Mutations at the interface of an antibody Fv and thioredoxin

The starting design is an antibody Fv modelled against thioredoxin from Cavenderia fasciculata, sitting across several of the target's surface loops. All structures and binding effects described here come from computation, and none has been measured in a laboratory. Residues are numbered sequentially along each chain, not by an antibody convention.

Target sequence: MSYIEPKSAQEFDSAIESALKNDPYVVIYYTATWCGPCRAIAPVFTKSSQDNTNVKFFKVDIDLTQESPRVATISSVPKFEFYKSGSKVSEFAGASAANLNKSVADLQA

Starting design: VH: QVQLQQSDAELVKPGASVKISCKASGYTFTNSYIHWVKQKPEQGLEWIGYIILEDGSTKYNEKFKGKATLTADKSSSTAYMQLNSLTSEDSAVYFCKMILNQYWGQGTTLTVSS VL: DIVMTQSQKFMSTSLGNRVSVTCKASQNINGYLAWFQQKPGQSPKTLIYSATNRNSGVPDRFTGSGSGTDFTLTINNVQSEDLAEYFCQQRITESLTFGGGTKLEIK

Backbone model:
């Protein structure tokens, strides 16, 4: 599986805490079924997760995970967060393939 | 924590317009979806539409096109809903809310009295 | 548009009883359903999200069930503070669509 797709807040919180502790590069993509721009960026996210096997990718549906403290602060979708060695190094909102590709490349540089 | 504060109750005459405000606090307001919902006791909850505060993009329930106009002031983290050509059918409590289910404003009661 | 139907507008019960509030979607919503409680004069409060998941702080006597188009909120051991109106809402589309509500009275 190219990315982790949590089905509950508990599943997300457990998986993300483990990933931030154990994986050098983590990308979190927050999405929703009703989000048109999310549909546009989804293929780019999926390909990025397939092309960058050293990076741990999360696809997080905010309606399924709304109780998570991380999701509680999300006010828009799509939203991307980038973590290096457990620390957030960048983030952006909006369906920018260019920003996504650059941020994933920069994360590993 | 996120907090949404709506403007005070309004008593207005038929034919008038009213502008209800919804101020967000507790996080960065940009890129936020603000939804508006109408509640009449006998008719339940009706979705009016949303506005995306970063770029002013809106989407309306077709039923409320022409009745409601959604705007925002990004610098003050405030969303607005203007209701036009008021009739007694517009008497209701109006809520703003964020995209997550737990973030609702306190409601603004609108009474349209002849 | 997706129509959410709550066929019972009013229900009456006694303390300690079990009640079930039903909600039907006009099409499959893939479990993207929430239940809200609204007490008089208050904003709605989320009880259940994703059809079956209790929101934080919600007593375990509230349970959500169902899939596809048919959903149920069950309240076991009804307490006096459960006097409220209960709404379902679909979350699969950008249009927020609510059920008509079910008012619960406690005798």
């Amino acid at each position: 599986m190219s990315y982790i797709e949590p089905k509950s807040a508990q599943e997300f919180d457990s998986a993300i805490e483990s990933a931030l502790k154990n994986d050098p590069y983590v990308v979190i993509y927050y999405t929703a079924t009703w989000c048109g721009p999310c549909r546009a960026i989804a293929p780019v996210f999926t390909k990025s997760s397939q092309d960058n096997t050293n990076v741990k990718f999360f696809k997080v549906d905010i309606d399924l995970t709304q109780e998570s403290p991380r999701v509680a602060t999300i006010s828009s979708v799509p939203k991307f967060e980038f973590y290096k060695s457990g620390s957030k190094v960048s983030e952006f909102a909006g369906a920018s393939a260019a920003n996504l590709n650059k941020s994933v490349a920069d994360l590993q540089a | 924590q996120v907090q949404l504060q709506q403007s005070d109750a309004e008593l207005v005459k038929p034919g008038a317009s009213v502008k209800i405000s919804c101020k967000a606090s507790g996080y960065t307001f940009t890129n936020s979806y603000i939804h508006w919902v109408k509640q009449k006791p006998e008719q339940g909850l009706e979705w009016i539409g949303y506005i995306i505060l970063e770029d002013g993009s809106t989407k309306y329930n077709e039923k409320f096109k022409g009745k409601a106009t959604l705007t925002a002031d990004k610098s003050s983290s405030t969303a607005y809903m203007q209701l036009n050509s008021l009739t007694s059918e517009d008497s209701a409590v109006y809520f703003c809310k964020m995209i997550l289910n737990q973030y609702w404003g306190q409601g603004t009661t609108l009474t349209v009295s002849s | 548009d997706i129509v959410m139907t709550q066929s019972q507008k009013f229900m009456s019960t006694s303390l300690g009883n079990r009640v079930s509030v039903t909600c039907k979607a006009s099409q499959n919503i893939n479990g993207y359903l929430a239940w809200f409680q609204q007490k008089p004069g208050q904003s709605p409060k989320t009880l259940i999200y994703s059809a079956t998941n209790r929101n934080s702080g919600v007593p375990d006597r509230f349970t959500g069930s169902g899939s596809g188009t048919d959903f149920t909120l069950t309240i076991n051991n009804v307490q006096s503070e459960d006097l409220a109106e209960y709404f379902c809402q679909q979350r699969i589309t950008e249009s927020l669509t609510f059920g008509g509500g079910t008012k619960l009275e406690i005798k």

In CDR-H1, heavy-chain N31, S32 and Y33 hydrogen-bond to target S75 and S76. In CDR-H3, heavy-chain I99 rests against target W34, I62, S75 and S76, with heavy-chain L100 beside it. Light-chain Y32 and R91 meet the acidic patch at target D61 and D63, while light-chain Y49 and S56 reach target E67. Each candidate is made from the current lead, initially this design, and compared with it.

The first candidate, heavy-chain Y33P + N101Q, scores far below the starting design. The model cannot place it reliably. Heavy-chain Y33 shared a backbone hydrogen bond with target S75, and heavy-chain N101 bonded to target Q66. Proline lacks an amide hydrogen and restricts the backbone, which may disturb the first bond, though the longer glutamine could also contribute.

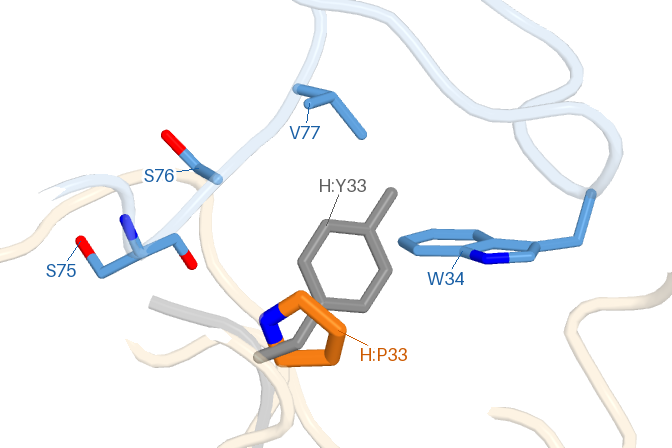
Heavy-chain Y33P, laid onto the earlier pose near target W34, S75, S76 and V77, with the old side chain gray, the new one orange and target residues blue. Only one of the repeated predictions is pictured each time, with dashes for its possible hydrogen bonds; the discussion ignores those that don't recur across predictions.

Heavy-chain F29L + light-chain I92L is a better predicted binder and becomes the current lead. Light-chain L92, in CDR-L3, keeps the backbone hydrogen bond to target T33, now also nestles against it, and adds a backbone bond with target W34. Leucine branches farther from the backbone than isoleucine, perhaps allowing a closer approach. Heavy-chain L29 only grazes target S75, but heavy-chain Y33 and I99 gain contact with target V77, so either mutation may be helping.

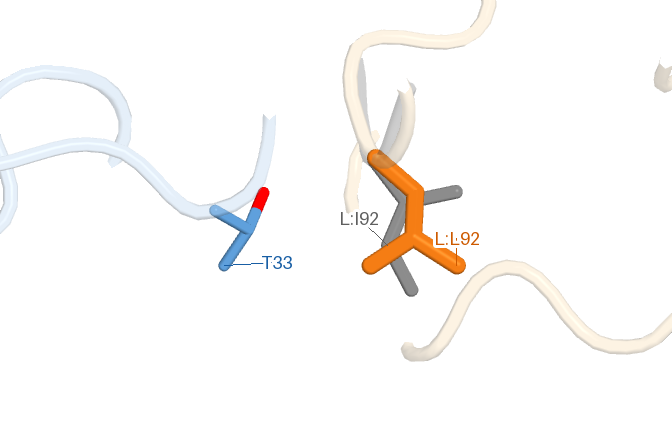
Light-chain I92L beside target T33.

Heavy-chain S32N + Y33A is predicted to bind much more weakly than the current lead. No dependable pose emerges. The serine hydrogen-bonded to target S75, while the tyrosine lay against target S76 and bonded to the backbone of target V77. Asparagine may be too bulky for the first role, and alanine is probably too small for the second.

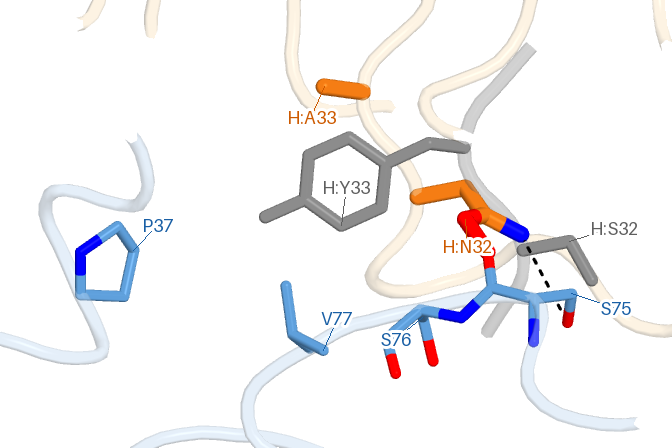
Heavy-chain S32N + Y33A with target P37, S75, S76 and V77.

With heavy-chain I99T + light-chain Y32M, the design is far less likely to bind, by the model. Its placement is uncertain. Threonine puts a smaller, polar group where isoleucine met the hydrophobic target residues W34, I62, I74 and V77. Methionine lacks both the ring that covered target T33, D63 and L64 and the hydroxyl suited to bonding with target D61. Either loss could be responsible.

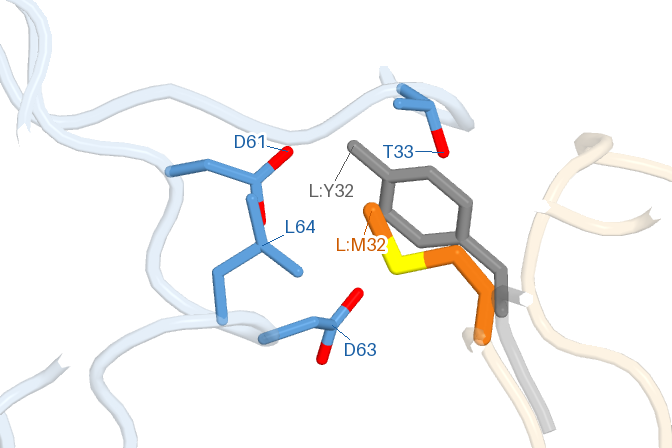
Light-chain Y32M with target T33, D61, D63 and L64.

The candidate heavy-chain N31Y + L100V scores well below the current lead. The new tyrosine lies on target A93 and G94 but loses the asparagine's hydrogen bonds to target S76 and A93. The shorter valine gives up target I62, V71 and A72 and only brushes I74. Heavy-chain S32 and Y33 also lose their bonds to target S75, suggesting that CDR-H1 has shifted.

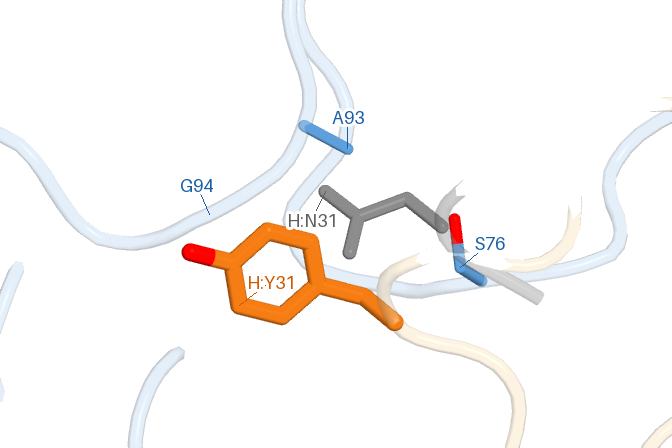
Heavy-chain N31Y beside target S76, A93 and G94.

Light-chain Y32W + Y49F is a much poorer predicted binder. The model finds no convincing pose. Both positions stay aromatic but lose a hydroxyl. Light-chain Y32 hydrogen-bonded to target D61, and the framework residue light-chain Y49 rested on the polar target residues Q66 and E67. Aromatic character alone seems insufficient at one or both positions.

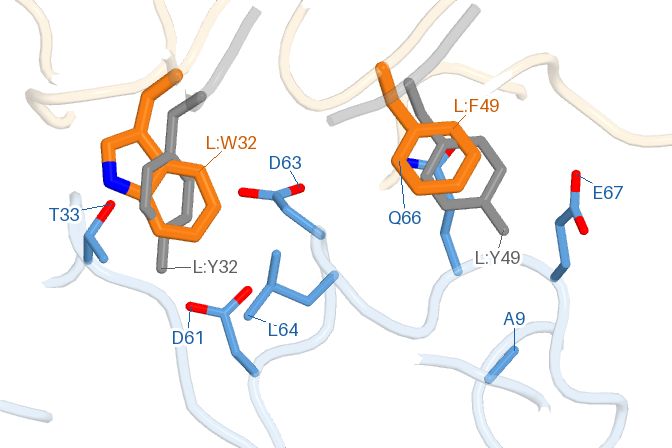
Light-chain Y32W + Y49F with target T33, D61, D63, L64, Q66 and E67.

Heavy-chain Y103D + light-chain N55K is predicted to bind more tightly and is carried forward as the current lead. In CDR-L2, the asparagine only skimmed target Q66 and E67, whereas the long, positive lysine lies along E67 and forms a salt bridge with it. Heavy-chain D103 makes no lasting contact, giving up the tyrosine's hydrogen bond to the backbone of target A72. The salt bridge is the likelier source of the gain, although neither mutation is tested alone.

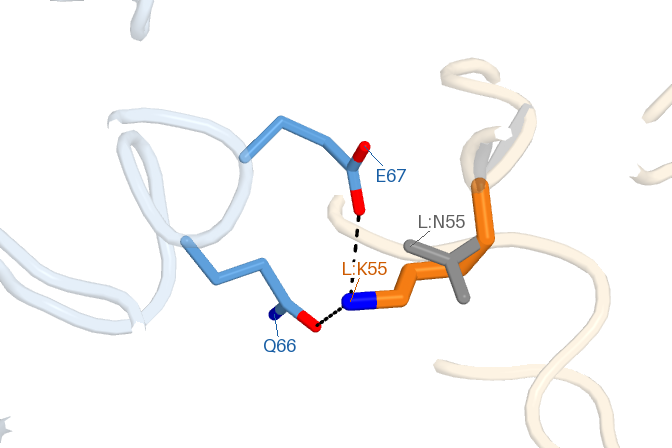
Light-chain N55K beside target Q66 and E67.

Heavy-chain I99M + light-chain T93L scores far below this new lead. Methionine retains target W34 but loses I62, I74, S75 and S76, and heavy-chain N31 and S32 lose hydrogen bonds. Light-chain position 93 has only glancing contact with target W34 before and after. Hydrophobicity alone is apparently not enough at heavy-chain position 99, where isoleucine's branched shape may matter.

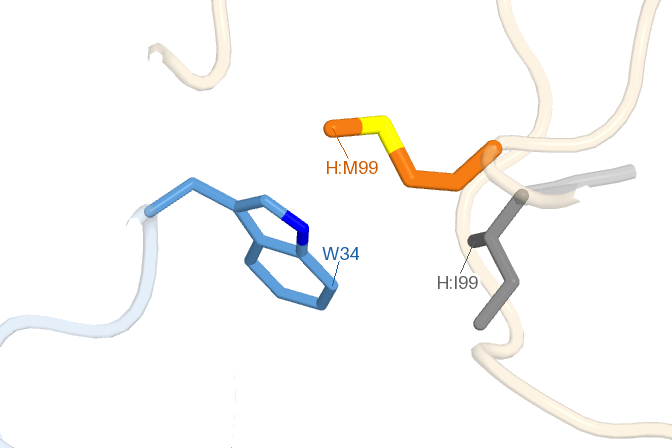
Heavy-chain I99M near target W34, with the old binder laid onto the new pose.

By the model, heavy-chain S32A + Y33F is much less likely to bind. Each mutation removes a hydroxyl. Alanine loses the hydrogen bond to target S75, while phenylalanine leaves target S75, S76 and V77 for W34, C35 and P37. These new nonpolar contacts do not appear to compensate for the lost bonds.

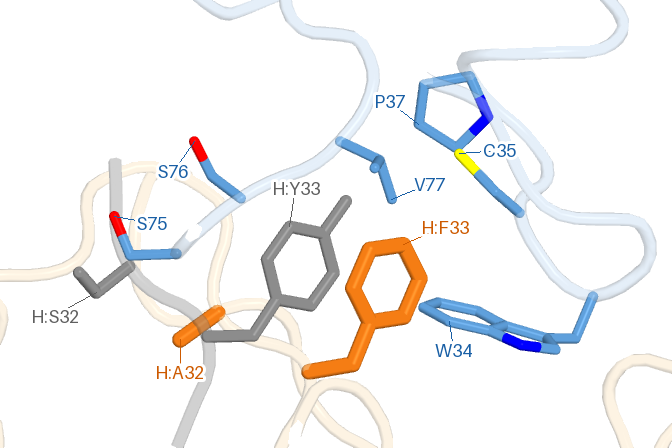
Heavy-chain S32A + Y33F with target W34, C35, P37, S75, S76 and V77.

For heavy-chain T28D + L100T, predicted binding is much weaker. Heavy-chain position 28 had no regular contact, but as aspartate it gains a backbone hydrogen bond to target S75 and a salt bridge with target K79. The threonine keeps target I62 and exchanges Q66 for W34 and S75. Heavy-chain N31 loses its backbone bond to target S76, so the new contacts may come at the cost of displacing CDR-H1.

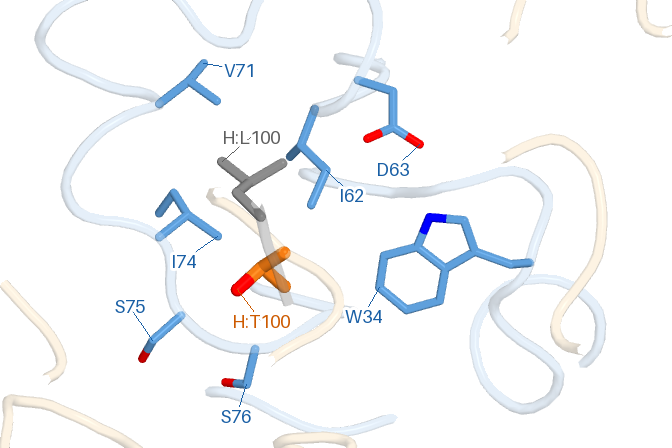
Heavy-chain L100T with target W34, I62, I74 and S75.

Heavy-chain T28D + Y33F scores below the current lead. The aspartate again reaches target S75 and K79, and the phenylalanine again abandons target S75, S76 and V77, settling against C35 and P37. The drop is smaller than with heavy-chain S32A + Y33F, possibly because the serine is retained, though the aspartate may also play a part.

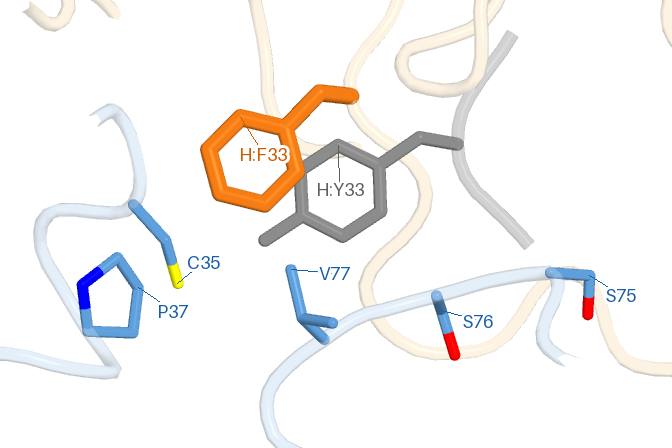
Heavy-chain Y33F with target C35, P37, S75, S76 and V77.

The pair heavy-chain T28D + I99V is a far poorer predicted binder. The aspartate bonds to target S75 through its backbone, without the salt bridge. Valine, just one carbon shorter than isoleucine, keeps only target W34, and heavy-chain Y33 comes away from target S75 and S76. Isoleucine's extra reach may help seat both heavy-chain loops.

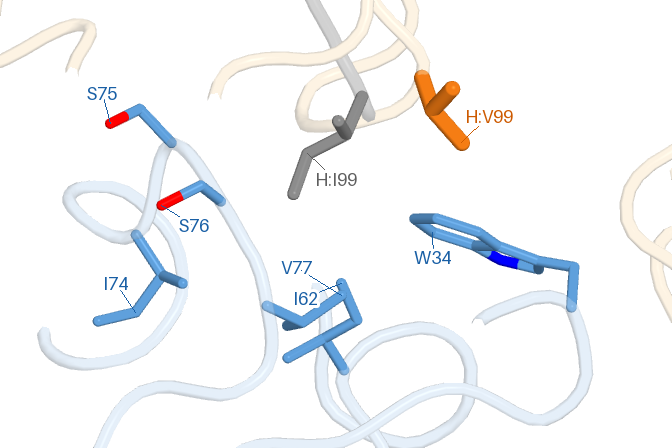
Heavy-chain I99V with target W34, I62, I74, S75, S76 and V77.

Heavy-chain T28D + light-chain T93S is predicted to bind far more weakly. Like the threonine, the serine hardly meets target W34, so its contacts explain little. The aspartate's backbone bonds to target S75, while heavy-chain N31, S32 and Y33 lose their original bonds to target S75 and S76. This suggests that the aspartate draws CDR-H1 into a less favorable alignment.

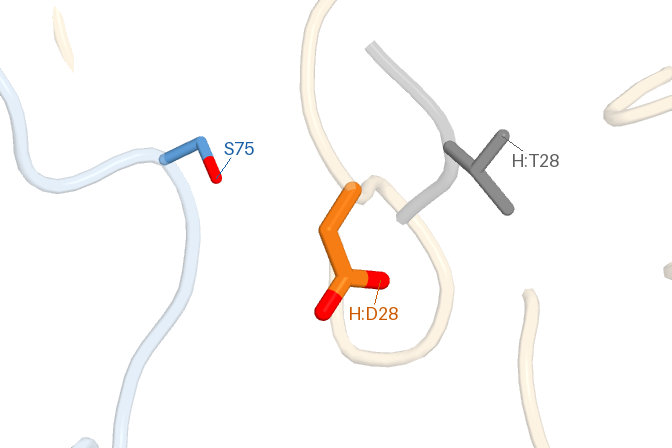
Heavy-chain T28D near target S75, with the old binder laid onto the new pose.

The candidate heavy-chain L29I + I99S scores well below the current lead. Heavy-chain position 29 loses its faint contact with target S75. The small, polar serine keeps only target W34, and heavy-chain N31 slips from target S76 and A93. As with methionine and valine, losing isoleucine's fit is the more plausible cause.

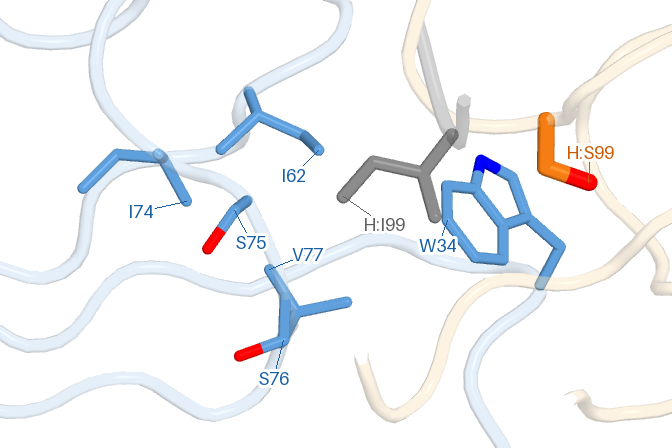
Heavy-chain I99S with target W34, I62, I74, S75, S76 and V77.

Heavy-chain S32A + Q102E is much less likely to bind, by the model. Alanine cannot replace the serine's hydrogen bond to target S75. Glutamate, lacking glutamine's side-chain donor, loses the bond to the backbone of target A72 and puts negative charge near an already acidic surface. Heavy-chain Y33 also loses its backbone bond with target S75, and heavy-chain I99 leaves target I62.

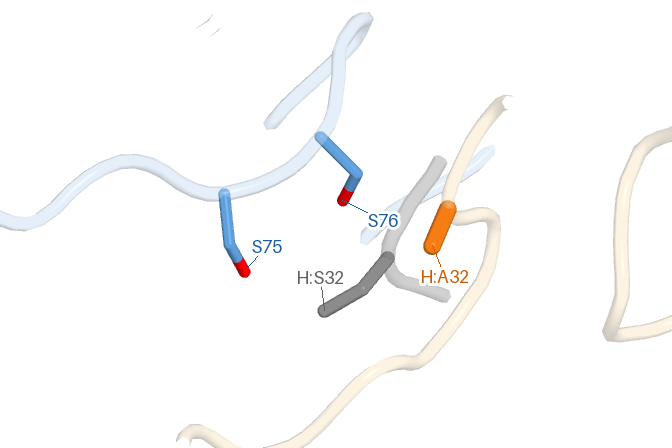
Heavy-chain S32A beside target S75 and S76.

The best design overall carries heavy-chain F29L + Y103D and light-chain N55K + I92L. It is a far better predicted binder than the starting design, although its modelled interface is only moderately confident.

Final design: VH: QVQLQQSDAELVKPGASVKISCKASGYTLTNSYIHWVKQKPEQGLEWIGYIILEDGSTKYNEKFKGKATLTADKSSSTAYMQLNSLTSEDSAVYFCKMILNQDWGQGTTLTVSS VL: DIVMTQSQKFMSTSLGNRVSVTCKASQNINGYLAWFQQKPGQSPKTLIYSATNRKSGVPDRFTGSGSGTDFTLTINNVQSEDLAEYFCQQRLTESLTFGGGTKLEIK

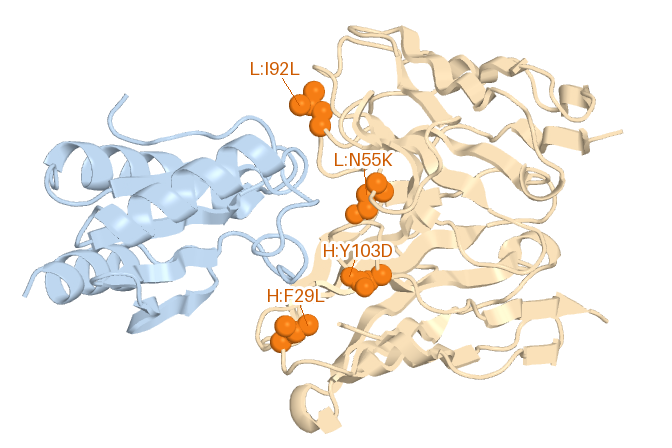
The whole final complex, with the target pale blue, the binder pale orange and side chains that differ from the start as orange spheres.

Because the mutations come in pairs, preferences at single positions remain inferences. At the center, the predictions favor isoleucine at heavy-chain position 99 and leucine at 100, covering target W34, I62 and I74 between them. Along target S75 to V77, they favor the hydrogen-bonding set of heavy-chain N31, S32 and Y33, with a neutral donor, heavy-chain Q102, for the backbone of target A72. The target's acidic side is best matched by light-chain Y32 at D61, R91 at D63, and K55 and Y49 at E67, while light-chain L92 suits target T33 and W34.

The predictions argue against shortening or reshaping the central hydrophobic side chains, removing the hydroxyls of heavy-chain S32 and Y33 or light-chain Y32, and placing aspartate at heavy-chain position 28. They favor added contacts at the light-chain edge that leave CDR-H1 bonded to target S75 and S76.